The target is a DinB family protein from Algoriphagus.

Target sequence: MKEAMLEMLVQAELTSSNLQQVQDEHWNWKLNAESNSIGFILLHMGEIVNLFGTFFEIPTEVQNTTMGFEDNGQGKDIQASKALIKKGFSNLKDLIESSEEEYWKGIIFTPFFGEVSRFRLFSHILFHHFHHSGQISAIMKKGREIE

Starting minibinder sequence: NKEEKEAKAKLFTKLFEAQHLLNEILKKSSKESVKKKAVKAVRKHFSSIMKEPDPKEAVELVEELISELKKLLKQ

Modelled complex:
Amino acid sequence: MKEAMLEMLVQAELTSSNLQQVQDEHWNWKLNAESNSIGFILLHMGEIVNLFGTFFEIPTEVQNTTMGFEDNGQGKDIQASKALIKKGFSNLKDLIESSEEEYWKGIIFTPFFGEVSRFRLFSHILFHHFHHSGQISAIMKKGREIE
Amino acid sequence: NKEEKEAKAKLFTKLFEAQHLLNEILKKSSKESVKKKAVKAVRKHFSSIMKEPDPKEAVELVEELISELKKLLKQ
Repeated sequence: MKEAMLEMLVQAELTSSNLQQVQDEHWNWKLNAESNSIGFILLHMGEIVNLFGTFFEIPTEVQNTTMGFEDNGQGKDIQASKALIKKGFSNLKDLIESSEEEYWKGIIFTPFFGEVSRFRLFSHILFHHFHHSGQISAIMKKGREIE
Repeated sequence: NKEEKEAKAKLFTKLFEAQHLLNEILKKSSKESVKKKAVKAVRKHFSSIMKEPDPKEAVELVEELISELKKLLKQ
């Protein structure tokens, strides 16, 4: 299980190749006027990977400013959001390397997801990351700066 | 619609708070009865919170859970 989980993190890094192309100038690019910007989506990706670390008792000072919120320009600092994503995945990698397989098979109780295995929560974090990476890829290819 | 969006944002933020409180109880409490009460409170409220279509009402349900968890944390 540990080796497979580490390979999944490598895949997350490879799938994020379009994130490397995102620069500060792209922060307000959108598919249309009613969609979220790259900056908001990237910040949201960074916030969630750290906030969901709380299911694994990884402490964080990250606050939720995106989940459920309107895009009001939060996420202008693309490099800060990239650093936040790297921090969150680095914490997950360290936990996987330092934990036993039985930790990930363990069932926990969460007010957010109910009764769920830690591995399923880890999988959710990866699916969330891939989903939003795909949204950013679409905006990089077909989006534009909207006022 | 803006009021509904603000309630959704508050809902998710409160859910993260509830998770933190549960983690603190399970880590710090020396009383197994307190830990069991905390888990029971989460189970009791989870279905109602997730099934509530009105985010303002869902926030109230999460706030009730948070109040219970804070009380248990002091024990």

Every structure here is computed, and every verdict on binding comes from a prediction about the interface rather than a measurement.

## Trial 1: K5R

Problem: Does K5R, in the binder's first helix, change anything?

Solution: The ranking is about the same, so the starting design stays. K5 lies against the target's E70 and forms a salt bridge with it. Arginine keeps the positive charge and still touches E70, though without the bridge.

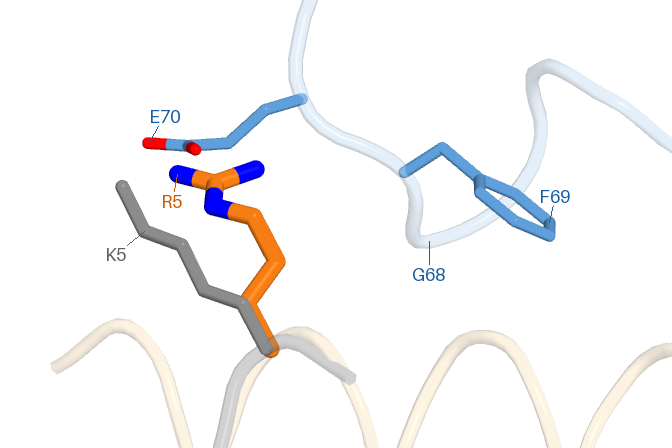
K5R beside target G68, F69 and E70, with the old side chain in gray, the new one in orange and the target's residues in blue. Dashes in these pictures mark polar contacts in a single prediction; only those that persist from model to model count as bonds in the text.

## Trial 2: A9W and L15F

Problem: What happens when A9W and L15F add aromatic rings to the first helix?

Solution: The pair underperforms in silico and is dropped. Originally, A9 rests on target G68 and F69, and L15 on target P111 and F112. The variant cannot be placed reliably on the target, so crowding by the larger side chains is only a guess.

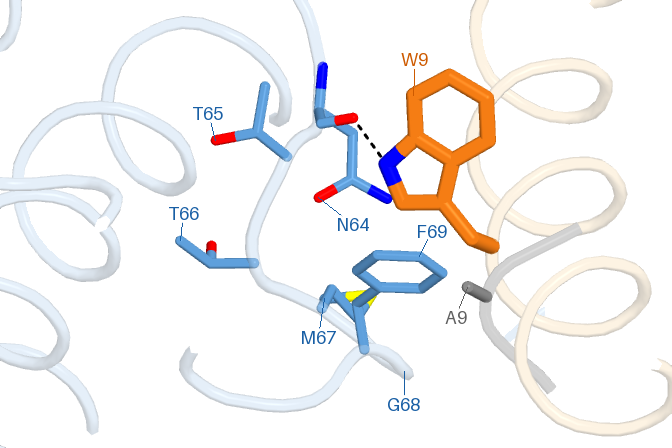
A9W with target residues N64 through F69.

## Trial 3: V39T and M50P

Problem: How does the binder fare with V39T and M50P in its second helix?

Solution: It ranks far higher and becomes the best design so far. V39 touched target F109, and M50 grazed target P111 and F112, yet neither replacement makes a consistent contact. Elsewhere, binder N23 gains target E57, while binder A18 and Q19 leave target P111 and binder V42 leaves target T110. Proline may reshape the helix and shift the fit, but the contacts do not explain the gain or assign it to either substitution.

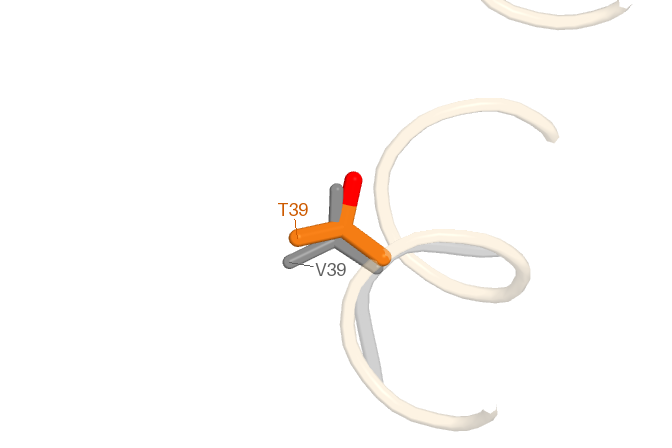
V39T, with the old binder laid onto the new pose and no target residue near enough to draw.

## Trial 4: F46E

Problem: What does a negative charge, introduced by F46E, do in the second helix?

Solution: It is expected to hurt badly, and F46 stays. The phenylalanine lies against target T110 and P111, whereas glutamate meets target G114 instead. Binder N23 also loses target E57. A charged group is probably a poor substitute for a ring covering the nonpolar face of a proline.

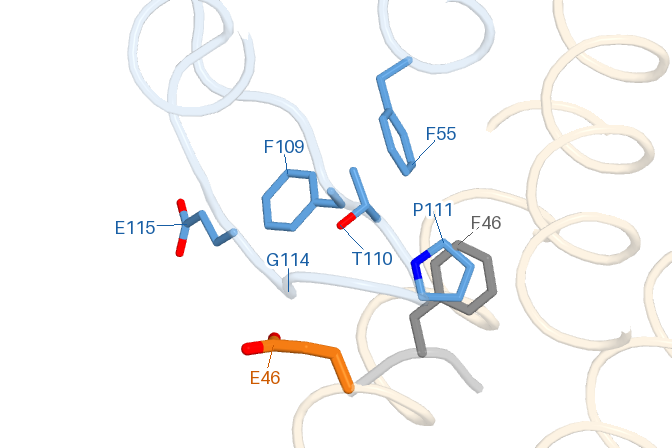
F46E near target F109, T110, P111 and G114.

## Trial 5: K5L and F46M

Problem: Where does a design with K5L in the first helix and F46M in the second land?

Solution: It ranks far lower than the best design so far. Leucine touches target E70 but cannot form lysine's salt bridge. Methionine keeps target P111 while trading T110 for G114. The lost charge, the lost ring or both could be responsible, and neither substitution is kept.

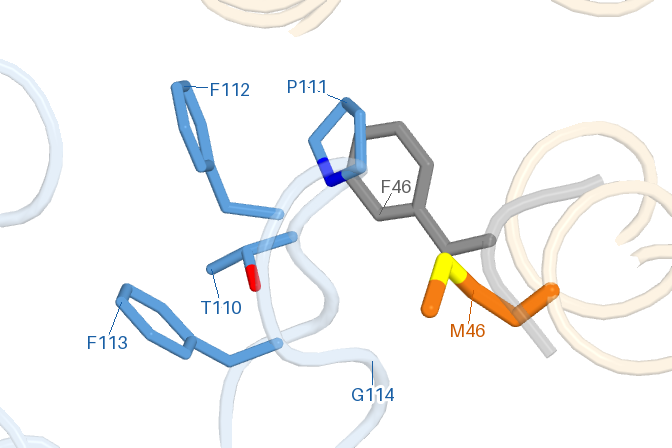
F46M with target T110 through G114, the old binder superimposed on the new pose.

## Trial 6: A9G and R43P

Problem: How do A9G in the first helix and R43P in the second affect the design?

Solution: The ranking hardly moves, and both are set aside. Without alanine's methyl group, position 9 only brushes target G68, F69 and nearby residues. Proline touches target F109, as arginine did. Glycine and proline both tend to destabilize helices, but no net cost shows here.

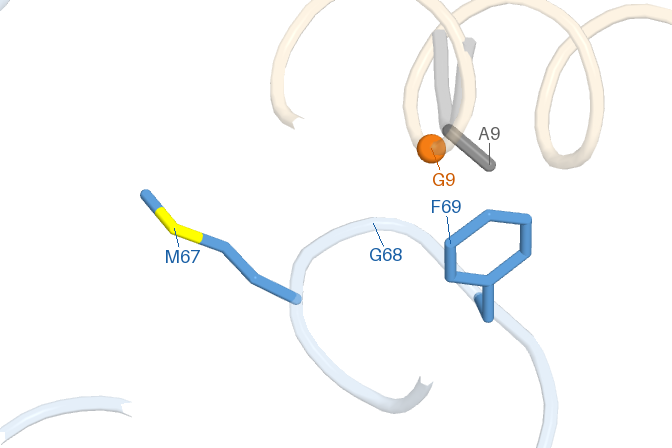
A9G opposite target M67, G68 and F69.

## Trial 7: T13A

Problem: What follows from T13A in the first helix?

Solution: The variant underperforms by a wide margin in silico, so T13 remains. In the best design so far, this threonine hydrogen-bonds to target N64. Alanine has no hydroxyl to offer, and the prediction finds no dependable binding arrangement for the variant. The bond may help hold the helix in place.

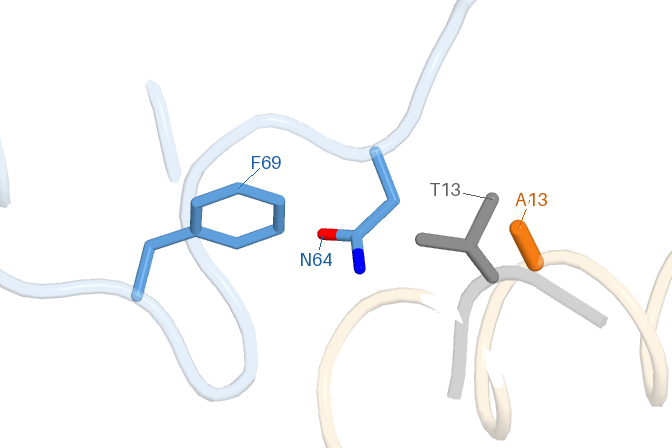
T13A beside target N64 and F69.

## Trial 8: F12W and N23G

Problem: Do F12W and N23G, both in the first helix, help or hurt?

Solution: Together they are expected to hurt a great deal, and are discarded. Tryptophan keeps phenylalanine's contacts with target M67 and F112 but exchanges G68 for F52, and binder F16 loses its own hold on M67 and F112. Glycine gives up asparagine's hydrogen bond to the target's T54 backbone and scarcely reaches E57. Either a displaced neighbor or the missing bond might account for the drop.

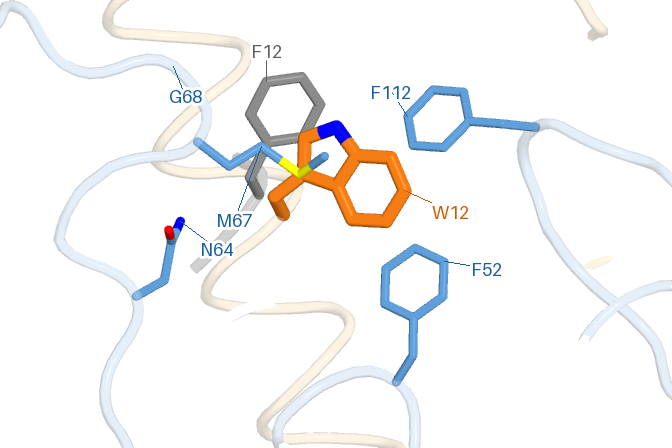
F12W among target F52, N64, M67, G68 and F112.

## Trial 9: L15V and F46Q

Problem: What comes of pairing L15V in the first helix with F46Q in the second?

Solution: This design ranks much lower and goes no further. Valine, shorter than leucine, retains target F112 but not P111. Glutamine hydrogen-bonds to the target's T110 backbone and touches G114, giving up the ring's contact with P111. Binder F16 also loses target M67 and F112. The new bond apparently cannot make up for the disturbed nonpolar packing.

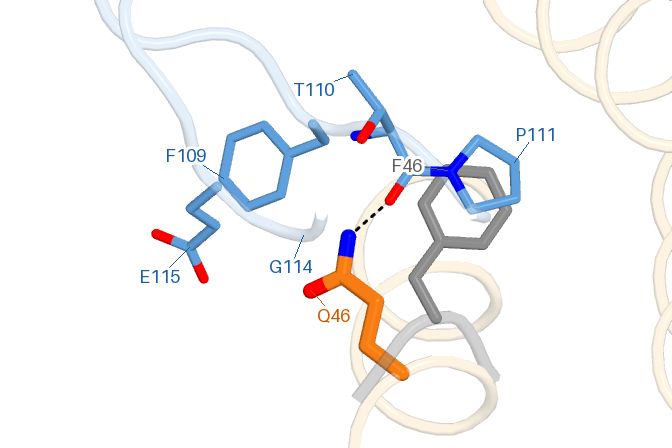
F46Q near target F109, T110, P111 and G114, with the old binder overlaid on the new pose.

## Trial 10: T39V and F46Y

Problem: How does the second helix take T39V, a reversion, together with F46Y?

Solution: The result is roughly a tie, leaving T39 and F46 in place. Neither residue at position 39 engages the target consistently. Tyrosine preserves the contacts with target T110 and P111 and adds F109, while binder Q19 gains a hydrogen bond to the target's T54 backbone. Keeping an aromatic ring in the same spot may be why the change is tolerated.

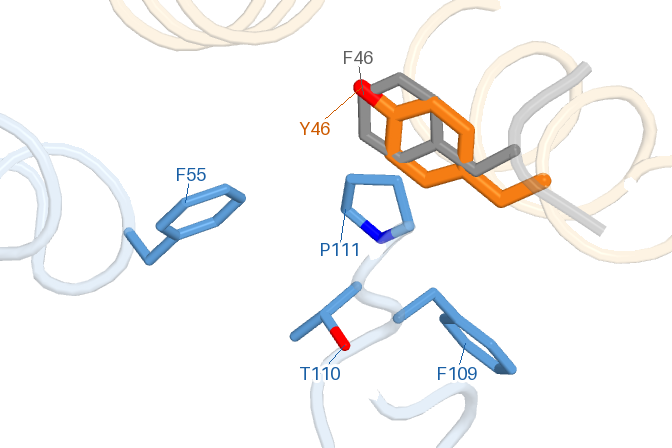
F46Y with target F55, F109, T110 and P111.

## Trial 11: T13D

Problem: What if T13D swaps one polar side chain for another in the first helix?

Solution: The design ranks far lower, and threonine is retained. Aspartate only skims target N64, and the hydrogen bond disappears. Taken with the alanine result, this suggests that the site needs threonine's particular shape and hydroxyl placement, beyond polarity alone.

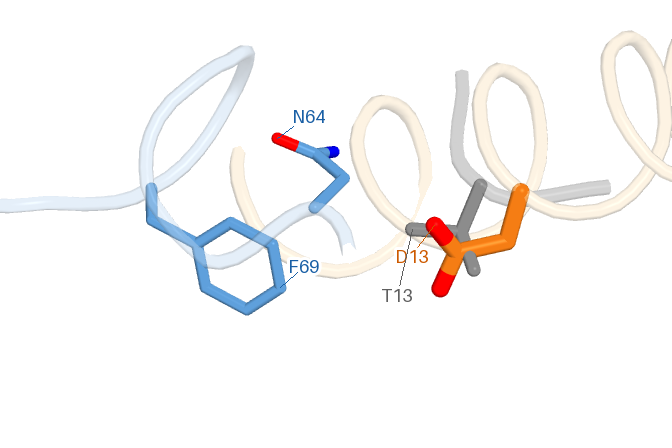
T13D next to target N64 and F69.

## Trial 12: K5R and R43K

Problem: What is the effect of exchanging basic residues, with K5R in the first helix and R43K in the second?

Solution: The pair outperforms the best design so far in silico, and both are carried forward. R5 keeps the salt bridge to target E70 and now also rests against that residue. K43 touches target F109 just as arginine did. The closer fit at E70 may contribute, but K5R alone made little difference in the starting design, so neither substitution can claim the credit.

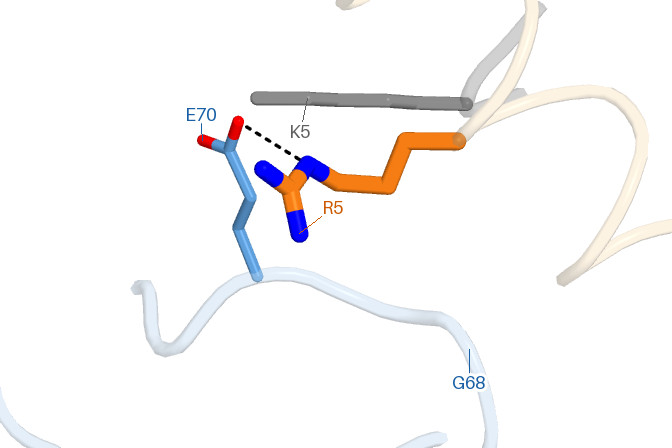
K5R alongside target G68 and E70.

## Trial 13: K43F and F46T

Problem: What happens when K43F and F46T move the phenylalanine one turn along the second helix?

Solution: The move is expected to hurt severely and is not adopted. F43 meets target F109, which lysine already reached. T46 touches target P111 and G114 but no longer T110. A ring at 43 does not seem to replace one at 46, though the two effects cannot be separated.

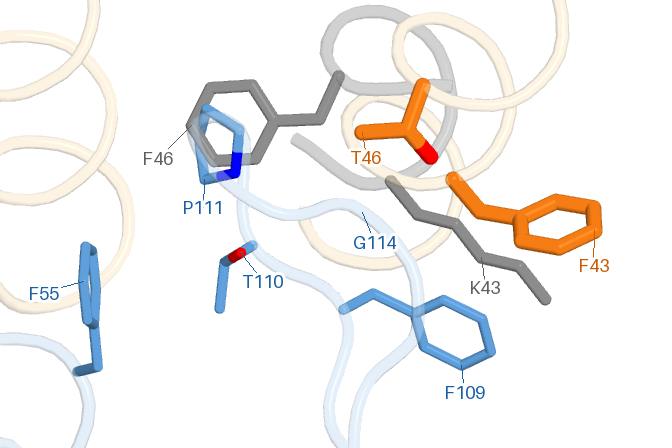
F46T and K43F near target F55, F109, T110, P111 and G114.

## Trial 14: P50H

Problem: How does P50H, in the second helix, compare with the best design so far?

Solution: It ranks higher and takes over as the best design so far. Proline had no lasting contact with the target. Histidine hydrogen-bonds to the backbone of target P111 and lies against P111, F113 and G114. A ring that can both pack and bond plausibly suits this loop, outweighing the lost contact between binder F16 and target N64.

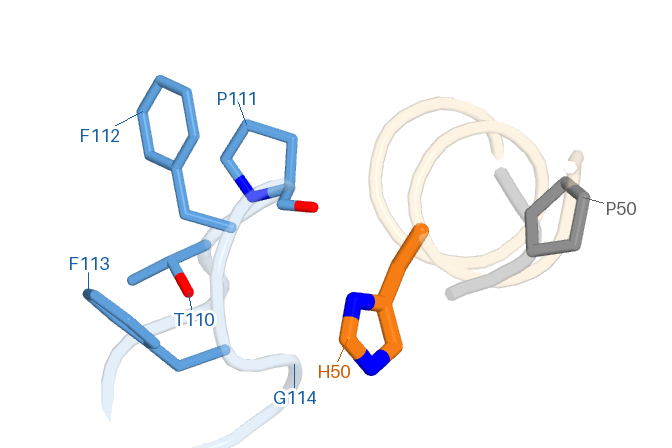
P50H with target T110 through G114, the old binder laid over the new pose.

## Trial 15: H20R

Problem: Does H20R in the first helix make a difference?

Solution: The two designs rank about level, so H20 stays. Histidine has no regular partner on the target, while the longer arginine hydrogen-bonds to the backbone of target T60 and V62. The cost of pinning down a flexible, well-hydrated side chain may cancel the benefit.

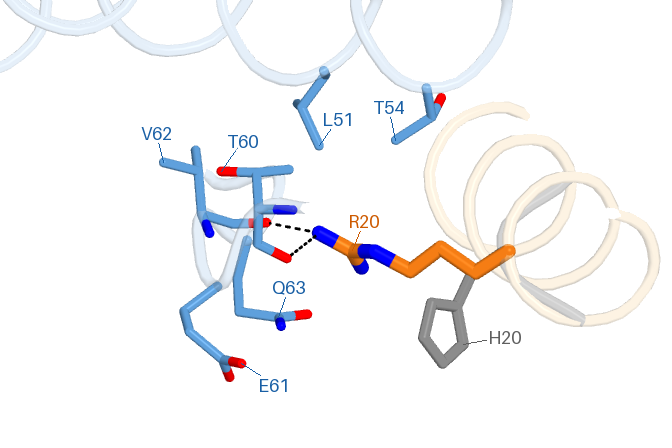
H20R near target T54, T60, E61 and V62.

## Trial 16: Q19W and F46Y

Problem: How do Q19W in the first helix and F46Y in the second perform together?

Solution: They underperform heavily in silico, and neither is kept. Tryptophan retains glutamine's contacts with target T54 and F55, hydrogen-bonds to T54 and extends to T110 and P111. Tyrosine sits on target P111, F113 and G114, off T110. Meanwhile, binder T13 loses its bond to target N64, and binder F12 and F16 lose target F112 and F55, respectively. Since F46Y was tolerated in another pairing, tryptophan may be crowding the interface, although it is not tested alone.

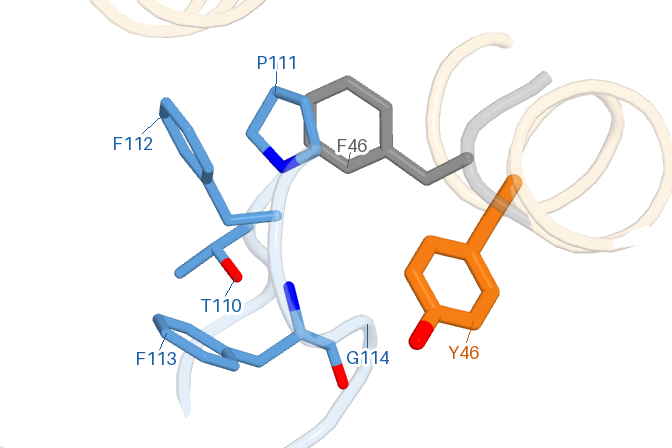
F46Y beside target T110 through G114, with the old binder aligned to the new pose.

## Trial 17: H20R and V62A

Problem: What does H20R do when joined by V62A in the binder's third helix?

Solution: The ranking is essentially unchanged, and the pair is left out. R20 again bonds to the backbone of target T60 and V62. The binder's own position 62 makes no persistent contact as valine or alanine, which fits the flat result.

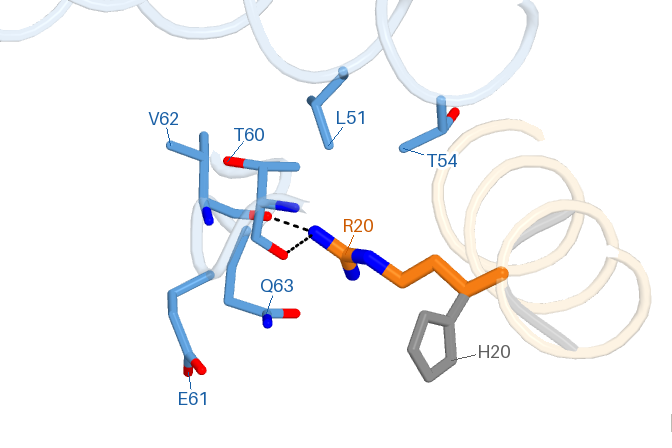
H20R with target L51, T54 and T60 through Q63.

## Trial 18: T13H and F46A

Problem: Where do T13H in the first helix and F46A in the second leave the design?

Solution: It ranks much lower, so both are dropped. H13 bonds to the backbone of target N64 and touches F69, but alanine hardly reaches target T110 and P111, where the ring sat. Binder F16 loses target F55, and binder H50 loses target G114. Both substituted positions have been sensitive on their own, so either could explain the fall.

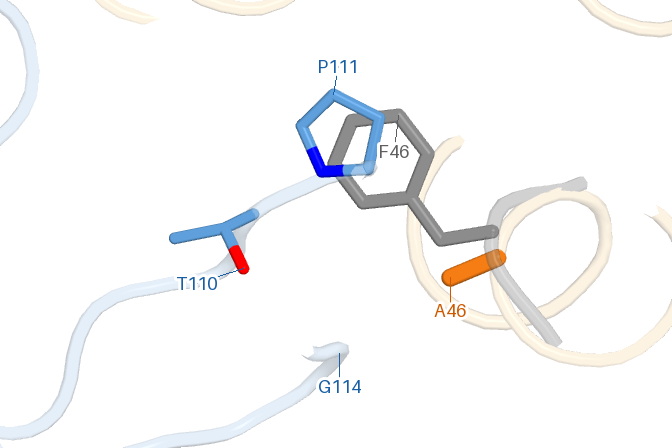
F46A near target T110, P111 and G114, with the old binder placed on the new pose.

## Trial 19: L15Y and H50F

Problem: What results from L15Y in the first helix plus H50F in the second?

Solution: The combination is expected to hurt, and L15 and H50 remain. Tyrosine contacts target P111 and F112, as leucine does. Phenylalanine covers histidine's partners and adds target F112, but cannot hydrogen-bond to the P111 backbone. Losing that bond is a plausible cause, as is the extra bulk at position 15.

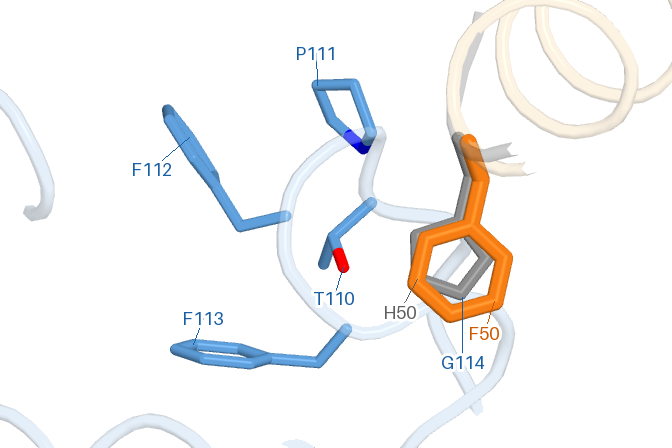
H50F against target T110 through G114.

## The final design

The best design overall comes from trial 14. It carries K5R, V39T, R43K and M50H, ranks far higher than the start and has a confidently predicted interface.

Final sequence: NKEEREAKAKLFTKLFEAQHLLNEILKKSSKESVKKKATKAVKKHFSSIHKEPDPKEAVELVEELISELKKLLKQ

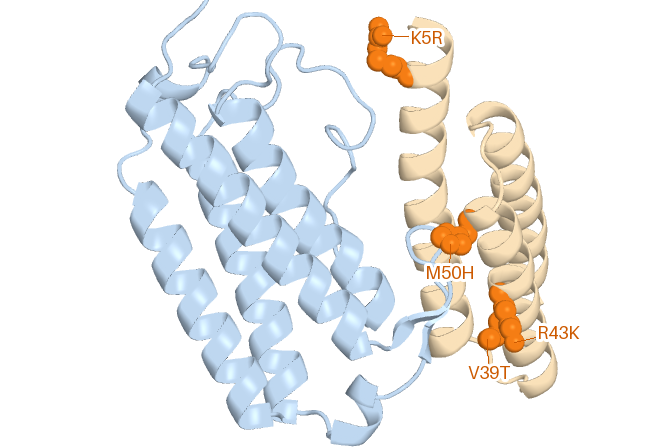
The whole final complex, with the target in pale blue, the binder in pale orange and side chains that differ from the start as orange spheres.

## What this target wants

The predictions favor a nonpolar center on the binder's first helix, where F12, L15 and F16 together cover target L51, F52, F55, M67, G68, P111 and F112. Polar contacts surround it: threonine at 13 bonds to target N64, asparagine at 23 bonds to the target's T54 backbone, and a positive side chain at 5 pairs with target E70. Position 9 seems best kept small.

On the second helix, they favor phenylalanine at 46 against target T110 and P111, with tyrosine tolerated in one setting. Histidine at 50 both packs against and bonds to that same loop. Position 43 reaches target F109 with a variety of side chains.

The clearest things to avoid are alanine or aspartate at 13 and glutamate at 46. Every other nonaromatic residue tried at 46 also ranks far lower, and designs with larger rings at 9, 12, 15 or 19 underperform in silico, though those warnings come from paired substitutions. Extra contacts, such as arginine's at 20, do not by themselves guarantee better predicted binding.